# Reading a nanobody interface with a Burkholderiales transglycosylase domain protein

The target is a transglycosylase SLT domain-containing protein from Burkholderiales: MTRRARSVFRAGALGAMLLLATVTSRAMCFEAAGQRYGVSPLLLRAVARQESNLNPRASHRNADGSTDIGLMQINSSWVPTLARYGVHAHDLWDPCANAMVGAWILASNFRRMGDTAMALGAYNAQDPQKRLAYARQVLRHYARLKAEEEIALGAAAPSLNPTPTPARRR

The starting binder is a nanobody (VHH) of 118 residues: EVQLVESGGGLVQAGGSLRLSCAASGSISSRIDMRWYRQAPGKQRELVASIDILDDTDYVDSVKGRFTISRDNAENTLYLQMNSLKPEDTAVYYCWDHSSFTSDESYWGQGTQVTVSS

Predicted structure:
């Protein structure tokens, strides 16, 4: 199967968690990952939307035989490196671990290349035009998520009269 | 960390034009998106226009074709060109700077009054 990297052989564990859904639920950890690696949590969510539509079970097989795994589509070529930090291939199906790895990769790109659309695009592609196309798609998700967040918080802006305080984001 | 100062507001006759400026205290080249909002007396603040780091723009329907958002990264300044002004455009206009790829903190300007007389 060209798009399946991993079966749901852990269905027993996930099934047990679903049967006990009132006890635990899986989190995507965008806030924790962003705080840990210095990347915008909302940007992480926008990348995950672009990569998998927030589906932690997504997989995609590449032409070179590697597989993109989970929520942020982590390429399987990272697995040997991740193993040195206690992160193994099966962990990439967990949305929180996947988001942590994705944030780490993005943070590395920004450190190397600056806070640029090109650095964001490097998450997906080597070709500069493909990098910019990818960045544009992620930024559309980002803008939508930001607008939704502002509506949900009821935050529009400071009032007309008082000296405004800087706006804060989660 | 970032200060935003709006200017260019004032009193103008219906059908006239104004250009608003928003000067940032630091570089805007890495900002994910920047926006203009407006708030009329007794109304909620509403989005007017946005421009992202790739210069893709968006507008509320009521200003499309009349208003143009732009930015100058060399001058660290965001602009709103407002043409064919209507009394309904009367409001305090606010510049808003969204965070970088590494932080979600946002900043507001103090606002500039635009008054369109009929």

Residues are numbered sequentially along each chain, rather than by an antibody scheme. The target site includes a helical stretch from Leu132 to Glu150 and further helical residues such as Leu42, Leu43, Phe110, Ala117 and Leu120. Loops contribute Gly38 to Ser40, Asp115 and Thr116.

Every structure and outcome here is computed, with nothing measured in the laboratory. Each variant is built on and compared with the best design so far, called the template.

## 1. L54F

Leu54, in the binder's CDR2, rests against the target's Ala117, Arg136 and Leu139. L54F is expected to leave the complex about as strong as before, so the template stays.

Phenylalanine keeps those partners and adds Ala135, while the binder's Asp56 gains a salt bridge to the target's Arg140. Leucine may already cover the useful part of this greasy patch.

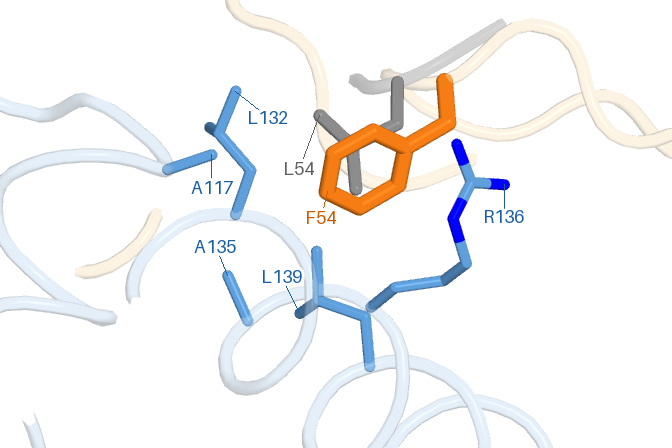
L54F beside the target's Ala117, Ala135, Arg136 and Leu139, with the old side chain gray, the new one orange and target residues blue. The close-ups each come from a single predicted structure, whose polar contacts are dashed; the text counts only contacts that most of the models share.

## 2. S30R/H98V/S106L

In CDR1, Ser30 grazes the target's Asp115. In CDR3, His98 hydrogen-bonds to the target's Tyr142 and lies against it and Lys146, which Ser106 also brushes. The three substitutions together worsen predicted binding and are dropped.

The variant has no reliably modelled placement on the target. Losing the histidine's contacts or adding bulk at the edges could matter, but the effects cannot be separated.

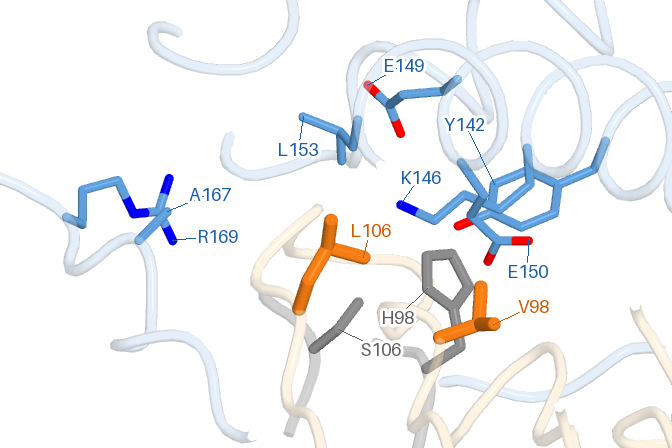
H98V and S106L with the target's Tyr142, Lys146 and Glu150.

## 3. S100R

Ser100, in CDR3, lightly touches the target's Ser40 and Asp115. With S100R, predicted binding holds roughly level, and the template is retained.

Arginine could pair with an aspartate, but here it only skims Asp115. The binder's Thr102 gains contact with the target's Phe110 and a hydrogen bond to Asp115, without evident benefit.

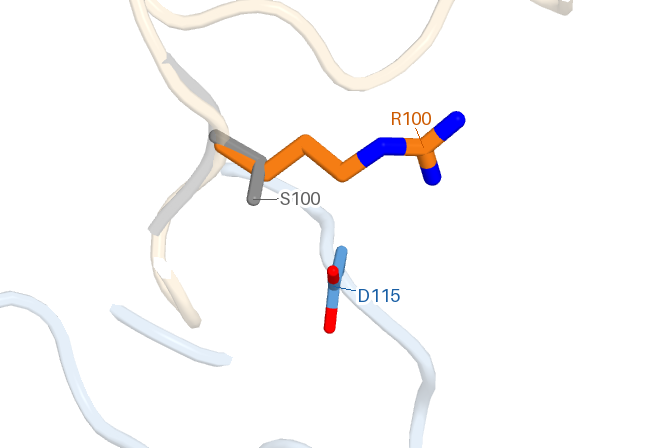
S100R near the target's Asp115.

## 4. Y107F

Tyr107, in CDR3, has no lasting contact with the target. The modelled interaction is essentially undisturbed by Y107F, which is not carried forward.

Phenylalanine likewise stays off the target, so the missing hydroxyl probably has no role in the interface. Nearby, the binder's Thr102 and Asp104 pick up contacts with the target's Gly38 and Leu42, respectively.

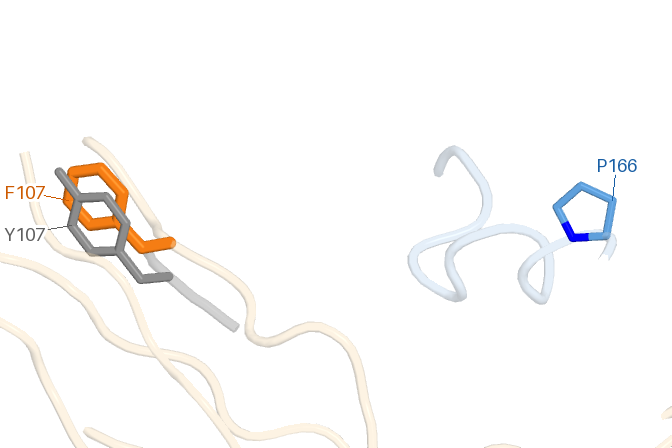
Y107F with the target's Pro166.

## 5. S100Y

This variant returns to the binder's Ser100, at the edge of the target's Ser40 and Asp115. S100Y is a predicted setback, and serine stays.

No dependable binding arrangement emerges. Since the long arginine is tolerated, size alone is an unlikely explanation. A rigid ring may be harder to accommodate than a flexible chain that can bend away.

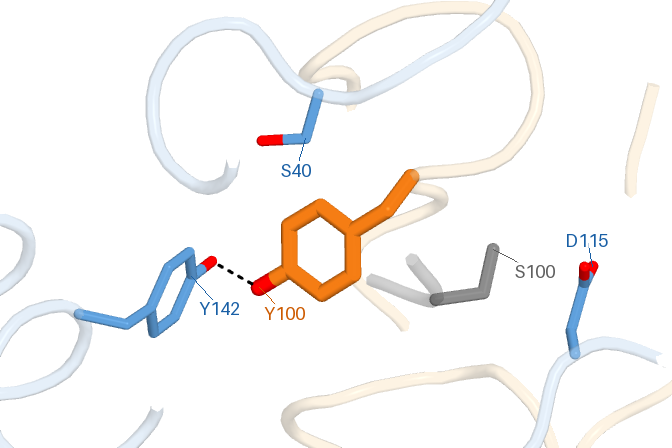
S100Y with the target's Ser40, Asp115 and Tyr142.

## 6. E105L

Glu105, in CDR3, makes no consistent contact with the target. E105L does not appreciably alter the binder's predicted affinity, so the template stands.

Leucine finds no partner either. Exchanging a charge for a hydrophobic group probably counts for little when neither engages the target.

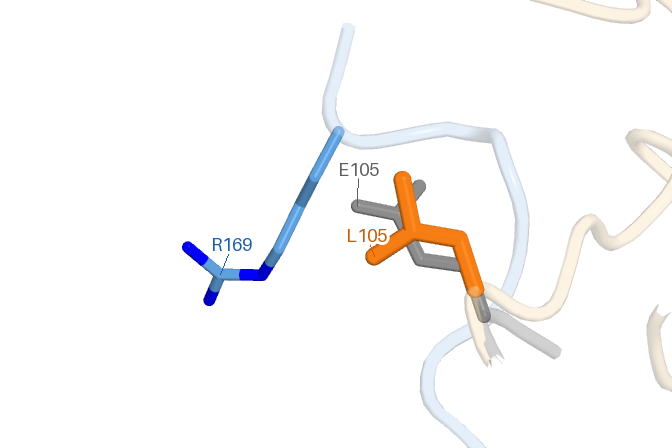
E105L with the target's Arg169.

## 7. H98S

The binder's His98 hydrogen-bonds to the target's Tyr142 and presses against both Tyr142 and Lys146. H98S is expected to strengthen the complex, and this variant becomes the template.

Serine only grazes those residues, and the binder's Asp104 now lies near the target's similarly charged Glu31. Neither change explains the gain. Perhaps the smaller side chain relieves crowding and lets CDR3 settle, a reminder that a residue making contacts can still be a poor fit.

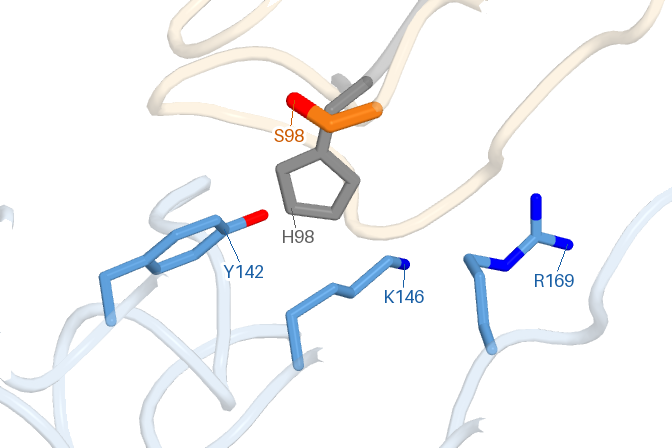
H98S beside the target's Tyr142 and Lys146.

## 8. I53K/S98K/S106D

Ile53, in CDR2, lightly contacts the target's Asp115, Ala117 and Leu139. The binder's Ser98 skims Tyr142 and Lys146, and Ser106 brushes Lys146. This combination greatly worsens predicted binding and is discarded.

The binder's placement becomes uncertain. Lys53 may bring a charge to a partly hydrophobic surface, and Lys98 may restore crowding while repelling the target's Lys146. Neither idea is tested alone, and Asp106 could also contribute.

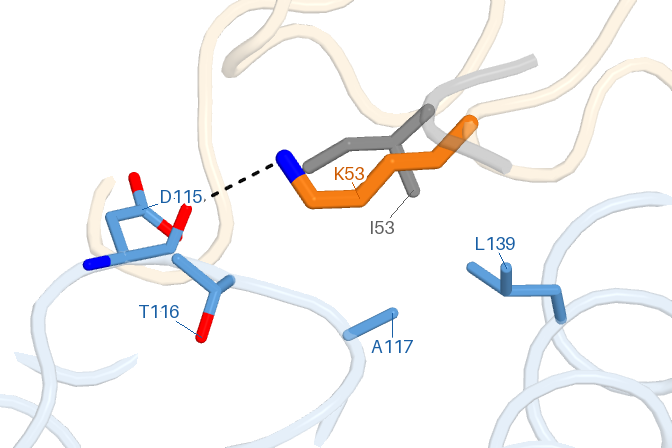
I53K with the target's Asp115, Thr116, Ala117 and Leu139.

## 9. S98V/S99P/T102L

All three positions lie in CDR3. Ser98 grazes the target's Tyr142 and Lys146, Ser99 hydrogen-bonds to Tyr142, and Thr102 skirts Gly38 to Ser40 and Asp115. Relative to the template, predicted binding deteriorates, so the set is dropped.

Val98 still makes only glancing contact, while Leu102 settles against the target's Phe110 and Asp115. Pro99 loses the bond to Tyr142. Proline cannot donate a hydrogen bond and restricts the backbone, which makes it a plausible but unproven cause.

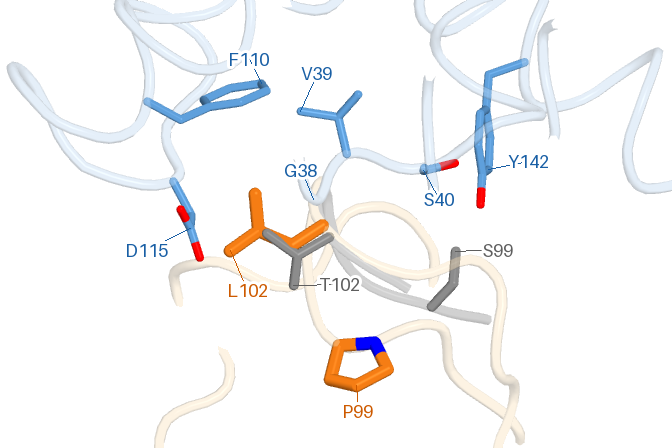
T102L and S99P with the target's Ser40, Phe110, Asp115 and Tyr142.

## 10. D33L/T102L/S103T

Asp33, in CDR1, has no stable partner on the target. In CDR3, Thr102 skirts the target's Gly38 to Ser40 and Asp115, and Ser103 brushes Ser40. These substitutions reinforce the modelled interaction, and all three enter the template.

Leu33 lies against the target's Tyr142 and Ala143. Leu102 meets Phe110 and Asp115 and forms a backbone-to-backbone hydrogen bond with Ser40, which Thr103 only brushes. The binder's Arg35 also gains a hydrogen bond to the backbone of Ala143, and Asp56 leans on the target's Arg136.

Added hydrophobic burial in two places is a reasonable explanation, but the credit belongs to the set. T102L also appears in variant 9, so it does not ensure a gain.

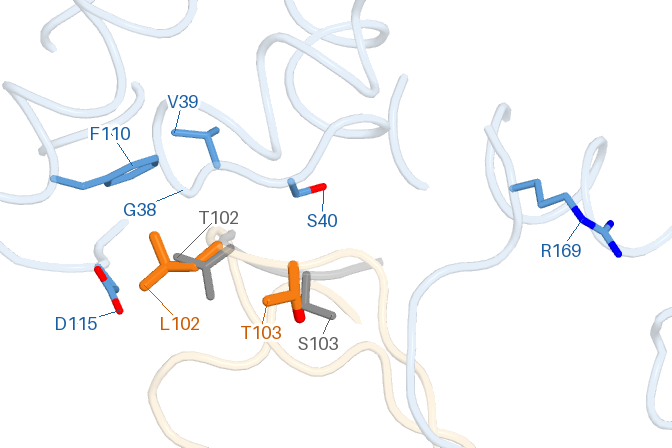
T102L and S103T with the target's Ser40, Phe110 and Asp115.

## 11. L54V

In the current template, the binder's Leu54 contacts the target's Ala117, Ala135, Arg136 and Leu139. L54V is computationally neutral, and leucine is kept.

The binder shifts, with valine retaining Arg136 and Leu139 and trading the alanines for Leu132. Together with L54F, this suggests that the patch accepts hydrophobic side chains of several sizes.

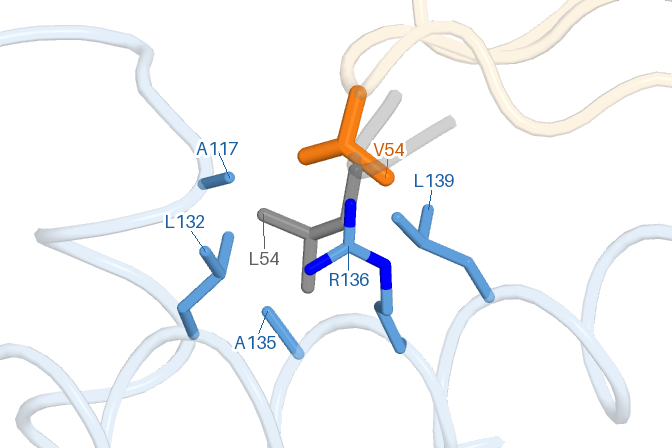
L54V with the target's Ala117, Leu132, Ala135, Arg136 and Leu139.

## 12. F101W/E105Q/S106W

Phe101, in CDR3, nestles among the target's Leu43, Phe110, Asp115, Thr116 and Leu120, and its backbone hydrogen-bonds to that of Ser40. The binder's Glu105 has no regular partner, and Ser106 brushes the target's Lys146. The combined change sharply decreases predicted affinity and is not kept.

The binder moves on the target. Trp101 keeps the old contacts, adds Ala117 and hydrogen-bonds to the backbone of Asp115. Trp106 lies against Lys146, Gln105 grazes the target's Thr165 to Ala167, and Leu102 gains a backbone bond to Val39.

These added contacts do not account for the loss. Either tryptophan might force a poorer overall fit, but neither is tested alone.

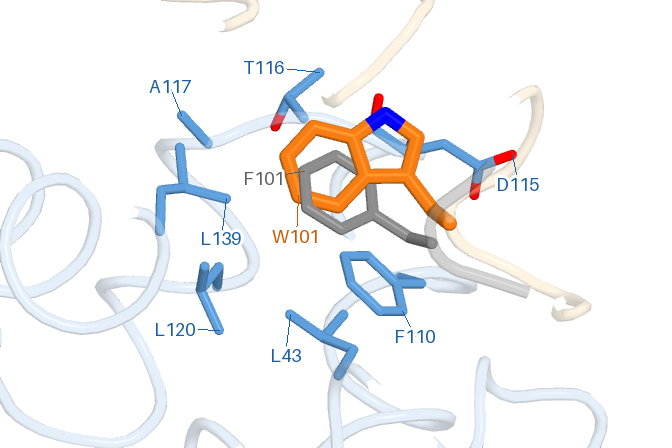
F101W among the target's Leu43, Phe110, Asp115, Ala117 and Leu120.

## 13. L33I

The binder's Leu33 sits against the target's Tyr142 and Ala143. L33I is expected to leave the strength of the complex nearly unchanged, so the template stays.

Isoleucine holds the same partners, although the binder shifts. Hydrophobic character seems to matter more here than where the side chain branches.

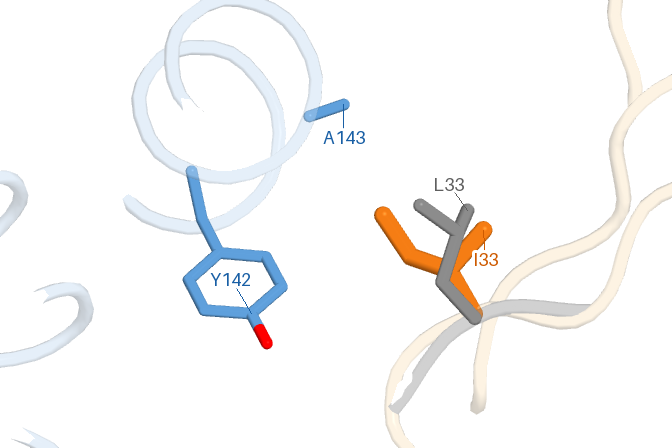
L33I beside the target's Tyr142 and Ala143.

## 14. R35V

Arg35, in CDR1, hydrogen-bonds to the backbone of the target's Ala143 and forms a salt bridge with Glu150. R35V worsens predicted binding, and arginine is retained.

Valine makes no lasting contact, and the binder repositions. Its Tyr37 and Arg45 now engage Glu150 and its Asp52 meets Leu139, while Asp56 no longer leans on Arg136. These rearrangements apparently cannot replace arginine's reach and hydrogen bonding.

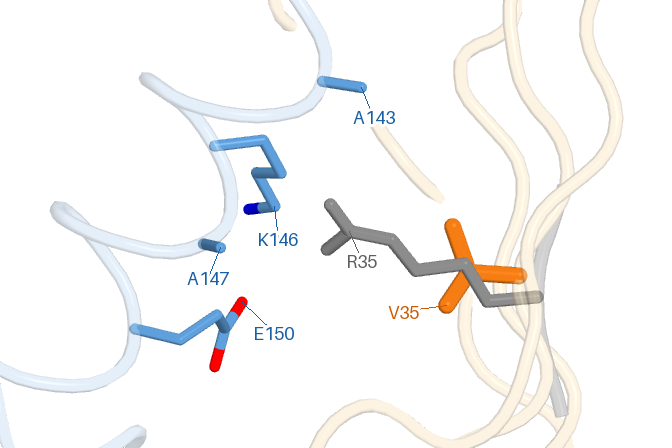
R35V with the target's Ala143, Lys146, Ala147 and Glu150.

## 15. I32V

Ile32, in CDR1, rests on the target's Tyr142. With I32V, predicted binding improves, and the substitution joins the template.

Valine keeps the tyrosine contact. The binder's Phe101 now also reaches the target's Ala117 and Leu139, while Asp56 loses its close packing against Arg136. Removing a methyl group may let the neighbouring CDR3 seat more snugly.

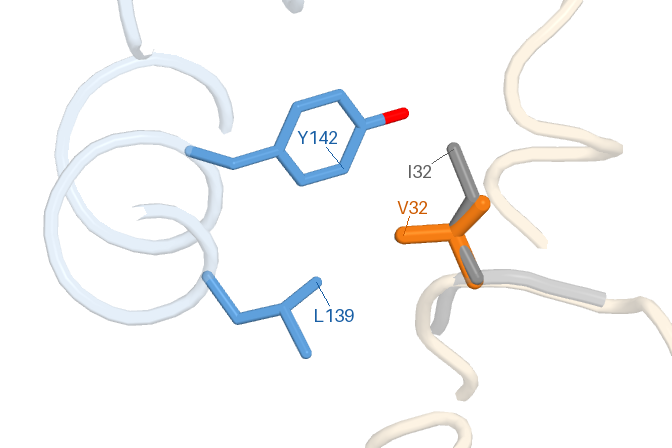
I32V beside the target's Leu139 and Tyr142.

## The resulting design

The best design overall is variant 15, which carries I32V/D33L/H98S/T102L/S103T. Its interface is modelled with confidence, and its predicted binding is far better than that of the start.

Its sequence is: EVQLVESGGGLVQAGGSLRLSCAASGSISSRVLMRWYRQAPGKQRELVASIDILDDTDYVDSVKGRFTISRDNAENTLYLQMNSLKPEDTAVYYCWDSSSFLTDESYWGQGTQVTVSS

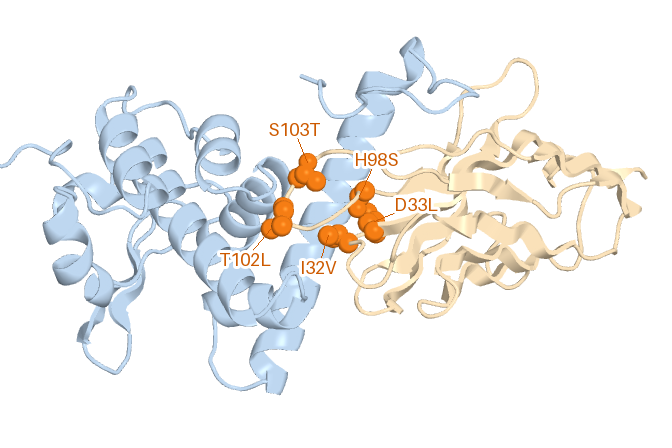
The final complex, with the target pale blue, the binder pale orange and side chains that differ from the start as orange spheres.

## What this target wants from a binder

The predictions favor a hydrophobic CDR3 anchor. Phe101 sits among the target's Leu43, Phe110, Ala117, Leu120 and Leu139, with Leu102 alongside against Phe110. Both form backbone hydrogen bonds with the target's Ser40, and the binder's Asp104 adds bonds to Ser40 and the Leu42 backbone.

Around the target's Tyr142, they favor modest side chains: valine at binder position 32, leucine or isoleucine at 33, and serine at 98. Ile53 and Leu54 cover the target's Leu139, and position 54 accepts valine or phenylalanine too. Arginine is preferred at 35, where it reaches the backbone of the target's Ala143. The binder's Asp56 pairs with Arg136 and Trp96 meets Lys146 and Glu150, though neither binder residue is varied.

The predictions argue against tyrosine at binder position 100 and against shortening Arg35 to valine. Lysine at 53 or 98, valine at 98, proline at 99 and tryptophan at 101 or 106 deserve caution, although they appear only in unfavorable combinations. Single changes at 105 and 107 offer little, and extra contacts alone are no guarantee of better predicted binding.